# Designing a Nanobody Against a Holliday Junction Resolvase

Our target is a Holliday junction resolvase, an enzyme that cuts four-way DNA junctions. The binder is a nanobody, numbered sequentially along the chain shown.

Target sequence: MTKSRAKGARAELEFAGLCFDNLGIKVERNLEQSRAGGHDLIGLVGWAPEVKARADIPGRSELLSMWAQTLDQANRASAKPVLAVKVNRRGWTIYVDLADLNDSWQRCKSWAAIEPEDFFQLVREGM

Starting binder sequence: QVQLVESGGGLVQAGGSLRLSCAASGSLDDFEYMGWYRQAPGKQRELVAAIDSDEVFYYADSVKGRFTLSRDNAKNTVYLQMNSLKPEDTAVYYCNVYERDFYWGQGTQVTVSS

Every structure and verdict here came from a model's prediction of the interface; nothing was measured at the bench.

The site combines a helical face with a neighboring edge of strand and loop. On the helices, target Leu64, Ala68 and Leu71 offered a greasy surface, flanked by the charged residues Arg60, Asp72 and Arg76. Along the edge lay Asp97, Lys109, Ser110 and Trp111. In the starting model, binder Tyr33 in CDR1 covered the greasy patch, Glu32 reached Trp67, and Tyr98 in CDR3 met Leu71 and Asp97. Framework Arg45 formed a salt bridge with Asp72. We changed the binder a few residues at a time, always comparing with the incumbent, the best design so far.

## 1. D30E/I51V/Y98E

With D30E/I51V/Y98E made, the binder was predicted to bind the target far worse, so the start remained the incumbent. Asp30 in CDR1 and Ile51 in CDR2 had only grazed Lys109 and Leu64. Tyr98 had packed on Leu71 and hydrogen-bonded to Asp97. The model found no reliable pose for the variant; perhaps glutamate's negative charge was unwelcome beside Asp97.

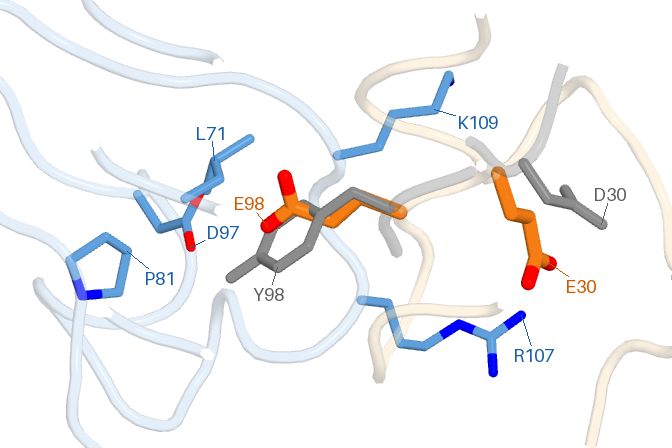
Close-up of Y98E and D30E laid onto the earlier pose, with the old side chains gray, the new ones orange, and target residues including Leu71, Asp97 and Lys109 blue. These views use one predicted model apiece and draw its polar contacts as dashes; the text goes by what most predictions agree on, which may be fewer bonds.

## 2. F31W/E32Y

The F31W/E32Y variant's predicted binding fell far short of the incumbent's, and neither mutation was kept. Both sit in CDR1. Phe31 had merely skimmed Lys109, while Glu32 hydrogen-bonded to Trp67 and packed along Lys109, Ser110 and Trp111, despite lying near the like-charged Asp97. With the pose lost, we can only infer that tyrosine's bulky ring was a poor substitute at position 32.

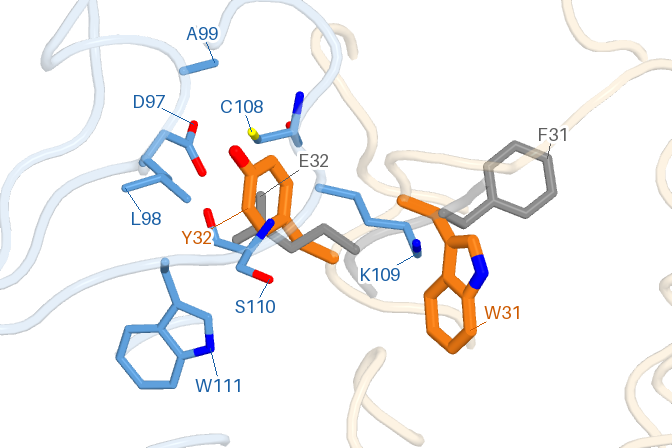
Close-up of E32Y and F31W laid onto the earlier pose, near target Asp97, Lys109, Ser110 and Trp111.

## 3. D30Q/F102H

Our annotation for D30Q/F102H: probably a much worse binder, by prediction. The incumbent stood. Asp30 had little contact to lose, whereas Phe102 in CDR3 had packed on Leu71, Asp72 and Asn75. Histidine is also aromatic but more polar, which may have suited that surface less well. The model gave no dependable pose to check this against.

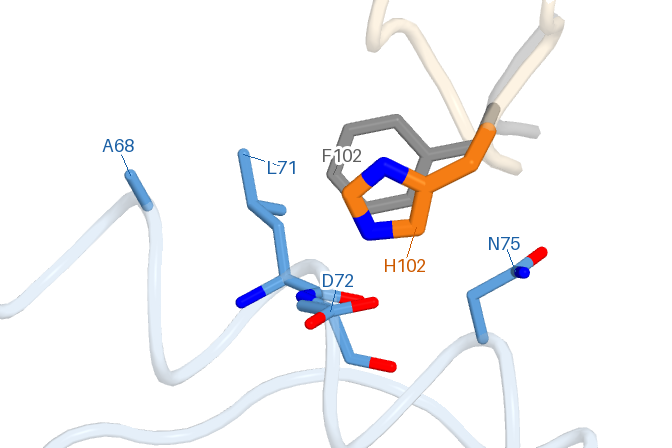
Close-up of F102H laid onto the earlier pose, with target Ala68, Leu71, Asp72 and Asn75.

## 4. D52F/D54K/R100Q

D52F/D54K/R100Q seemed, in the model, to diminish affinity greatly, and the incumbent was unchanged. In CDR2, Asp52 had packed on Leu64 and Asp54 had lain at the fringe of Arg60. In CDR3, Arg100 had packed on Gln106 and hydrogen-bonded to its backbone. One plausible problem was D54K, which would set a positive charge near Arg60. The three mutations were never separated.

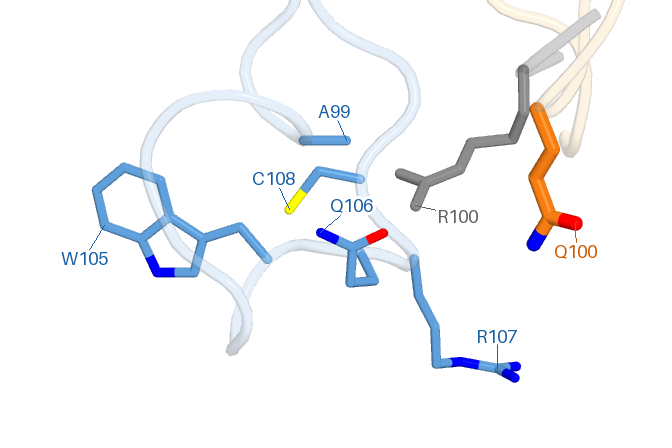
Close-up of R100Q laid onto the earlier pose, with target Gln106 and Arg107 among the residues drawn.

## 5. D29S/Y33K/R100L

With D29S/Y33K/R100L made, the binder was expected to bind the target far worse, and we kept the incumbent. Asp29 had used its backbone to hydrogen-bond to Lys109, and Arg100 had held Gln106. Tyr33 had packed on Leu64, Ala68 and Leu71. Lysine's charge was probably a bad match for that greasy patch, though no interface could be confidently modelled.

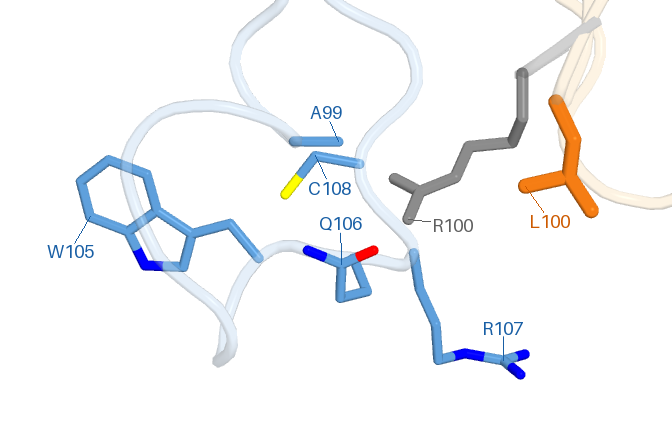
Close-up of R100L laid onto the earlier pose, with target Gln106 and Arg107 among the residues drawn.

## 6. V56Y/F57I/Y98F

The V56Y/F57I/Y98F variant's predicted binding greatly underperformed the incumbent's, so nothing carried forward. Val56 in CDR2 had packed on Arg60, and neighboring Phe57 had bonded to Ser61 through its backbone. Y98F was the subtlest change: phenylalanine keeps the ring but lacks the hydroxyl. Losing the hydrogen bond to Asp97 may therefore have mattered, although the other two mutations share the blame.

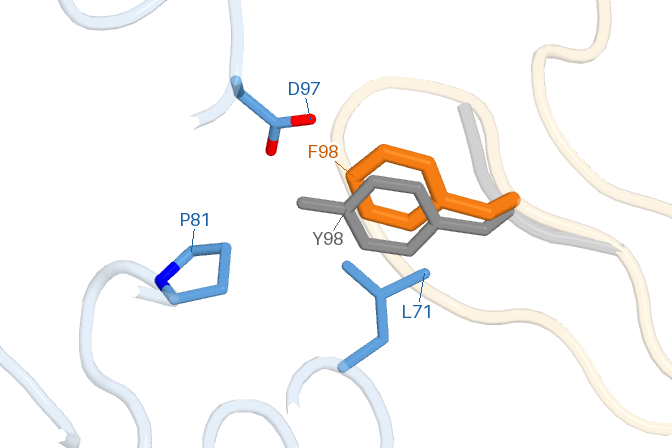
Close-up of Y98F laid onto the earlier pose, with target Leu71, Pro81 and Asp97.

## 7. F57K/F102S

Our annotation for F57K/F102S: probably a better binder, by prediction. Both mutations entered the incumbent. Lys57 kept the backbone hydrogen bond to Ser61. Ser102 still packed on Asn75 but gave up Leu71 and Asp72. On paper that is less contact, so the contacts do not explain the gain, nor do they say which mutation brought it.

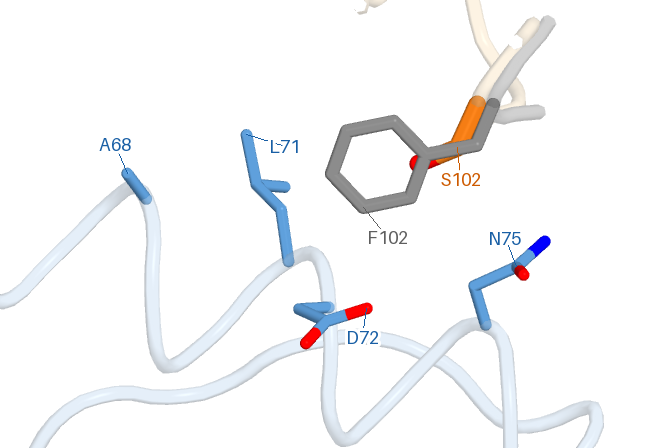
Close-up of F102S, with target Ala68, Leu71, Asp72 and Asn75.

## 8. Y98N/S102N

Y98N/S102N seemed, by prediction, to diminish affinity greatly, leaving the incumbent with Tyr98 and Ser102. Tyr98 had still been packing on Leu71 and hydrogen-bonding to Asp97, while Ser102 touched Asn75. Asparagine is polar but has no aromatic ring, so lost packing at position 98 is a reasonable suspect. The model's uncertainty about the pose left that untested.

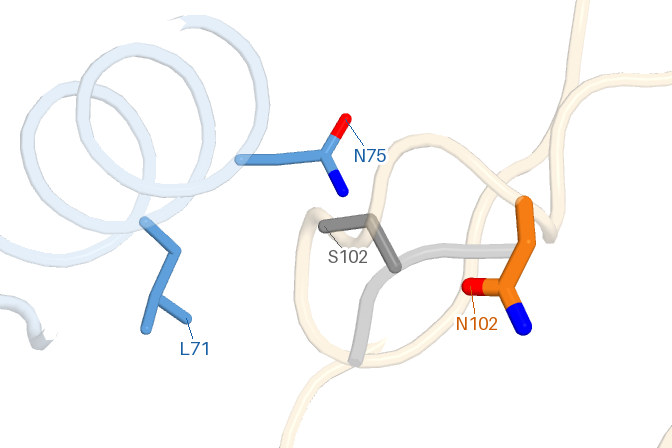
Close-up of S102N laid onto the earlier pose, with target Leu71 and Asn75.

## 9. I51V/Y58T

With I51V/Y58T made, the binder was predicted to bind the target worse, and the incumbent held. Here there was an interface to compare. Tyr58 in CDR2 had packed on Leu64 and Ser65; Thr58 only brushed Ser61. Ala50 also lost its packing on Leu64, while Tyr33 gained some there. The smaller side chain may have loosened the fit around Leu64, but the two mutations came together.

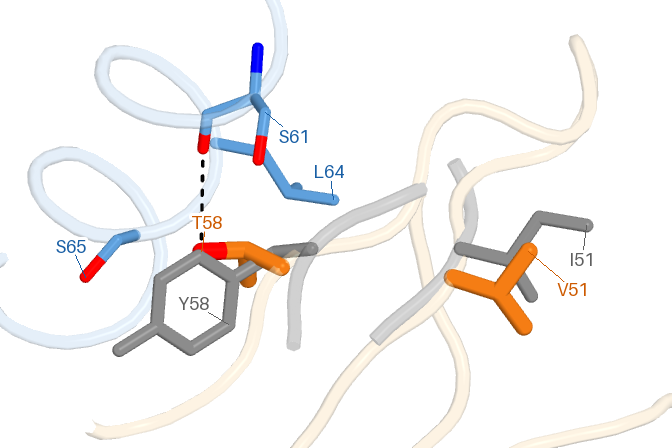
Close-up of Y58T and I51V, with target Ser61, Leu64 and Ser65.

## 10. A50S/Y58G/S102R

The A50S/Y58G/S102R variant's predicted binding was far below the incumbent's, and all three mutations were dropped. Ala50 and Tyr58 had both packed on Leu64, and Ser102 had sat against Asn75. Arginine is much larger than serine, so crowding at position 102 is one possibility. With no trustworthy pose and three changes at once, it remains only that.

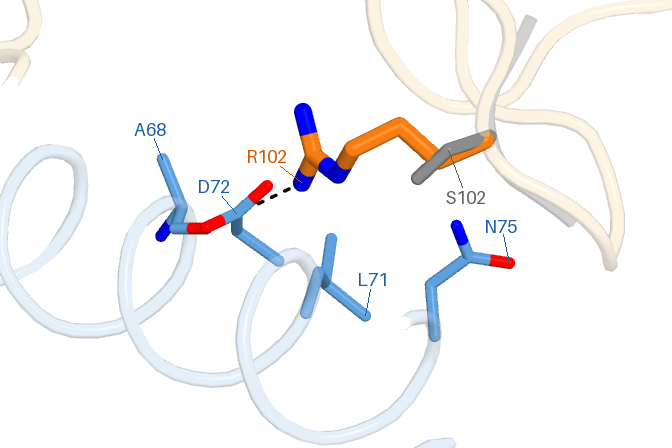
Close-up of S102R, with target Ala68, Leu71, Asp72 and Asn75.

## 11. R100D/D101E

Our annotation for R100D/D101E: probably a much worse binder, by prediction. The incumbent was retained. These CDR3 neighbors had divided the work: Arg100 held Gln106 but lay close to the like-charged Arg107, and Asp101 hydrogen-bonded to Asn75. Swapping arginine for aspartate would remove that repulsion, so the old contacts give no clear reason for so large a predicted loss.

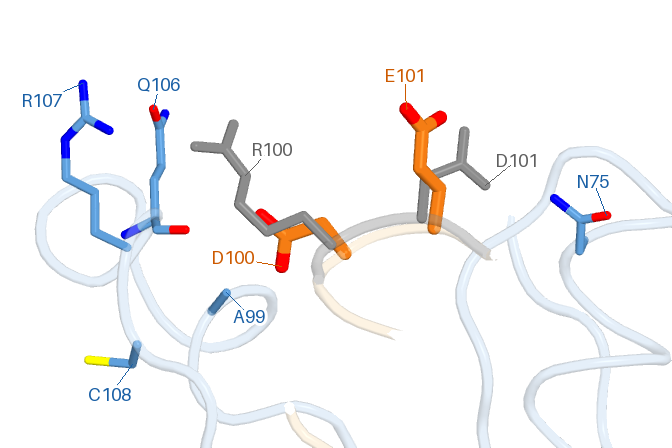
Close-up of R100D and D101E laid onto the earlier pose, with target Asn75, Gln106 and Arg107 among the residues drawn.

## 12. D54Q/K57A/S102R

D54Q/K57A/S102R seemed, in the model, to diminish affinity greatly, and the incumbent stayed put. Asp54 had by now formed a salt bridge with Arg60. Glutamine carries no charge and cannot replace it, which may have contributed. Lys57 had bonded to Ser61 through its backbone, and Ser102 had packed on Asn75. Without a confident pose, we could not apportion the loss.

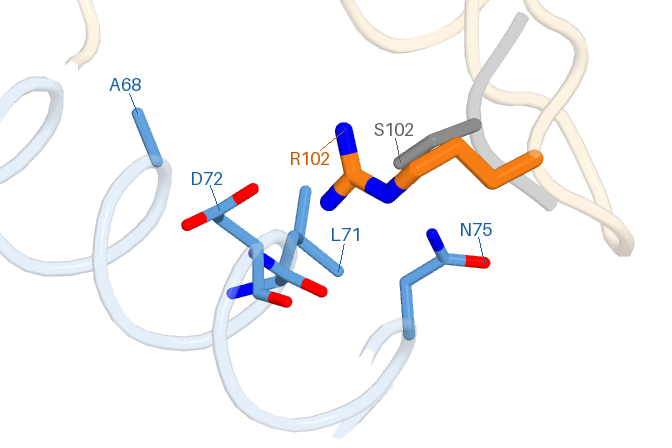
Close-up of S102R, with target Ala68, Leu71, Asp72 and Asn75.

## 13. E32L/I51D

With E32L/I51D made, the binder was expected to bind the target far worse, so the incumbent kept Glu32 and Ile51. Glu32 had hydrogen-bonded to Trp67 and packed on Lys109. Leucine's side chain cannot hydrogen-bond, a likely handicap here. I51D also brought a charge near Leu64, and the model settled on no clear arrangement that would separate the two effects.

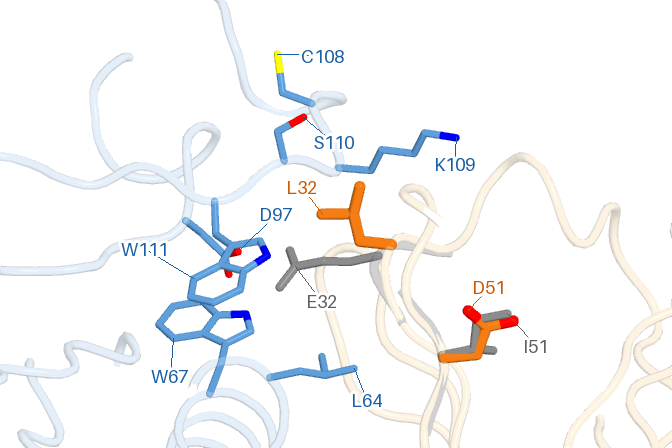
Close-up of E32L and I51D laid onto the earlier pose, with target Leu64, Trp67, Asp97 and Lys109 among the residues drawn.

## 14. D30Y/E32Q/Y58G

The D30Y/E32Q/Y58G variant's predicted binding outperformed the incumbent's, and all three mutations were carried forward. Gln32 hydrogen-bonded to both Trp67 and Asp97, where Glu32 had reached only Trp67. Removing the negative charge beside Asp97 probably helped. Tyr30 packed on Arg107 and Lys109, while Gly58 gave up most of Tyr58's contact. Framework Tyr37 also gained a hydrogen bond to the backbone of Ala68. The mutations' separate shares are unknown.

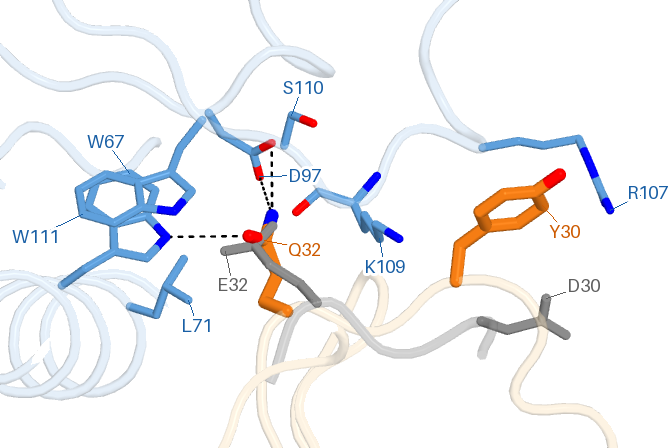
Close-up of E32Q and D30Y, with target Trp67, Asp97, Arg107 and Lys109 among the residues drawn.

## 15. F31D/S53T/K57P

Our annotation for F31D/S53T/K57P: probably a worse binder, by prediction. The incumbent remained. Asp31 grazed Lys109 much as Phe31 had, and Pro57 kept the backbone bond to Ser61. Thr53, however, lost Ser53's hydrogen bond to Lys109, and Gln32 lost its bonds to Trp67 and Asp97. Those missing polar contacts may outweigh a new salt bridge between Asp52 and Arg60.

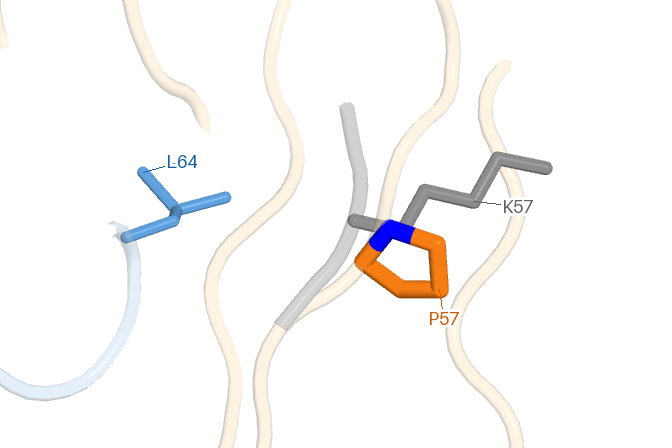
Close-up of K57P, with target Leu64.

## 16. Y30D/F31Y/Y33V

Y30D/F31Y/Y33V seemed, by prediction, to enhance affinity, and the trio joined the incumbent. Asp30, the starting residue, returned without steady contact. Tyr31 packed on Lys109, Ser110 and Trp111 and hydrogen-bonded to Trp111. Val33 moved its packing from Ala68 and Leu71 to Leu64. Tyrosine's combination of ring and hydroxyl at position 31 is a plausible source of the gain, though no variant isolated it.

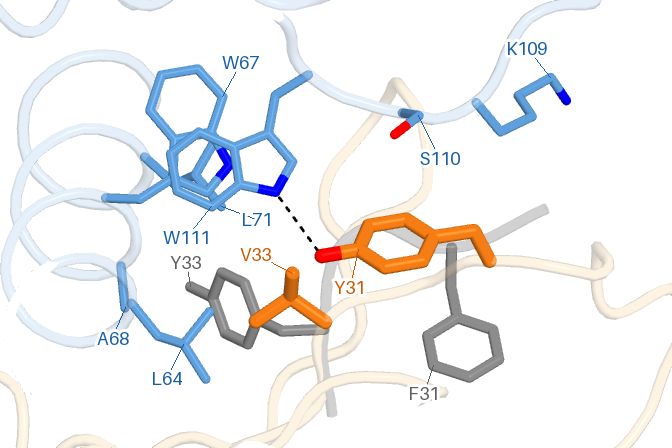
Close-up of Y33V and F31Y, with target Leu64, Ala68, Leu71 and Trp111 among the residues drawn.

## 17. V33Y/Y98F/R100W

With V33Y/Y98F/R100W made, the binder was predicted to bind the target far worse, and the incumbent kept Val33, Tyr98 and Arg100. Val33 had packed on Leu64, and Arg100 on Gln106 and Lys109. Y98F again removed the hydroxyl that had reached Asp97, a plausible weakness. The model offered no firm pose, and the other mutations may have contributed.

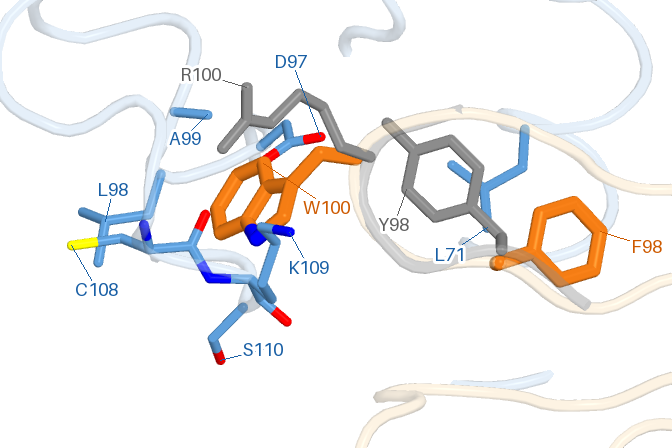
Close-up of R100W and Y98F laid onto the earlier pose, with target Leu71, Asp97 and Lys109 among the residues drawn.

## 18. E99G/R100G

The E99G/R100G variant's predicted binding outperformed the incumbent's, and both glycines were adopted. Glu99 had only skimmed Lys109. Arg100 had packed on Gln106 and Lys109 and hydrogen-bonded to the backbone of Gln106, and all of that disappeared. Yet Arg100 had also placed its positive charge near Lys109, so relief from repulsion may have helped. Asp29 regained its backbone hydrogen bond to Lys109.

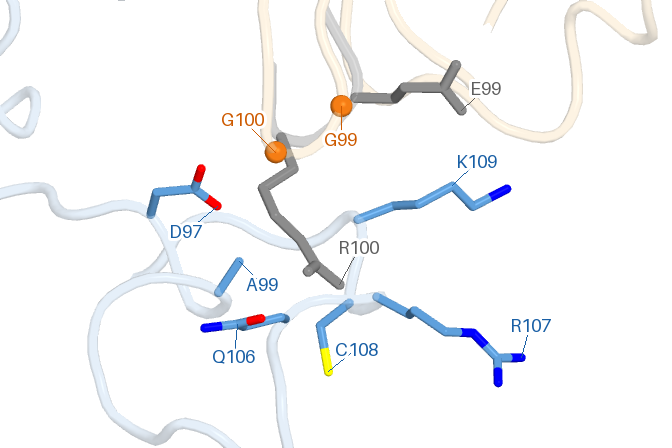
Close-up of R100G and E99G, with target Asp97, Gln106, Arg107 and Lys109 among the residues drawn.

## The final design and what the target wants

That last variant was the overall best, with a confident modelled interface and a predicted ranking far above the start.

Final binder sequence: QVQLVESGGGLVQAGGSLRLSCAASGSLDDYQVMGWYRQAPGKQRELVAAIDSDEVKGYADSVKGRFTLSRDNAKNTVYLQMNSLKPEDTAVYYCNVYGGDSYWGQGTQVTVSS

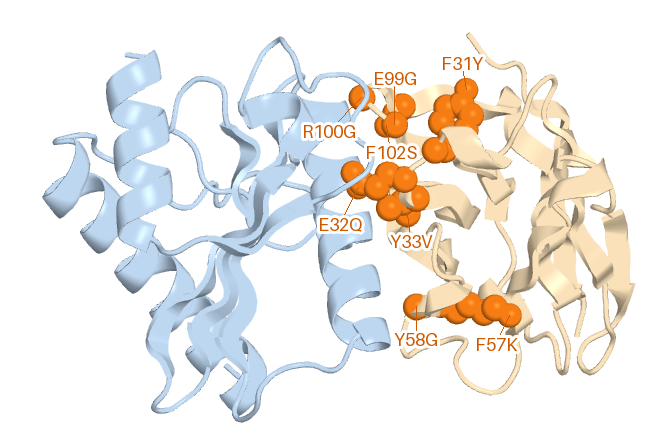
The whole final complex, with the target pale blue, the binder pale orange, and the side chains that differ from the start shown as orange spheres.

The predictions favor a binder that covers the greasy helical face and meets its polar rim with matching partners. At position 98, they favor tyrosine, which packs on Leu71 and hydrogen-bonds to Asp97. Glutamate, asparagine and phenylalanine all appeared in far worse variants, though never alone. Position 32 favors a neutral hydrogen-bonding side chain: glutamine reached Trp67 and Asp97 without glutamate's like charge.

Position 33 calls for a hydrophobic side chain against Leu64 and Leu71. Valine serves in the final design, and lysine looks best avoided. At position 54, aspartate pairs with Arg60; variants with lysine or glutamine there fared far worse, again in company. Framework Arg45, never varied, pairs with Asp72 and deserves keeping.

Elsewhere, restraint seems wise. Serine at position 102 and glycine at 99 and 100 belong to the best prediction despite making little contact, while arginine at 102 twice accompanied large losses. Position 58 is unsettled: threonine came with a worse result, and glycine with both a far worse and a better one. Position 57 contacts Ser61 through its backbone, so its best side chain remains unclear.

More contact did not always mean a better prediction. What the model favored was well-matched contact at a few key positions, with like charges kept apart.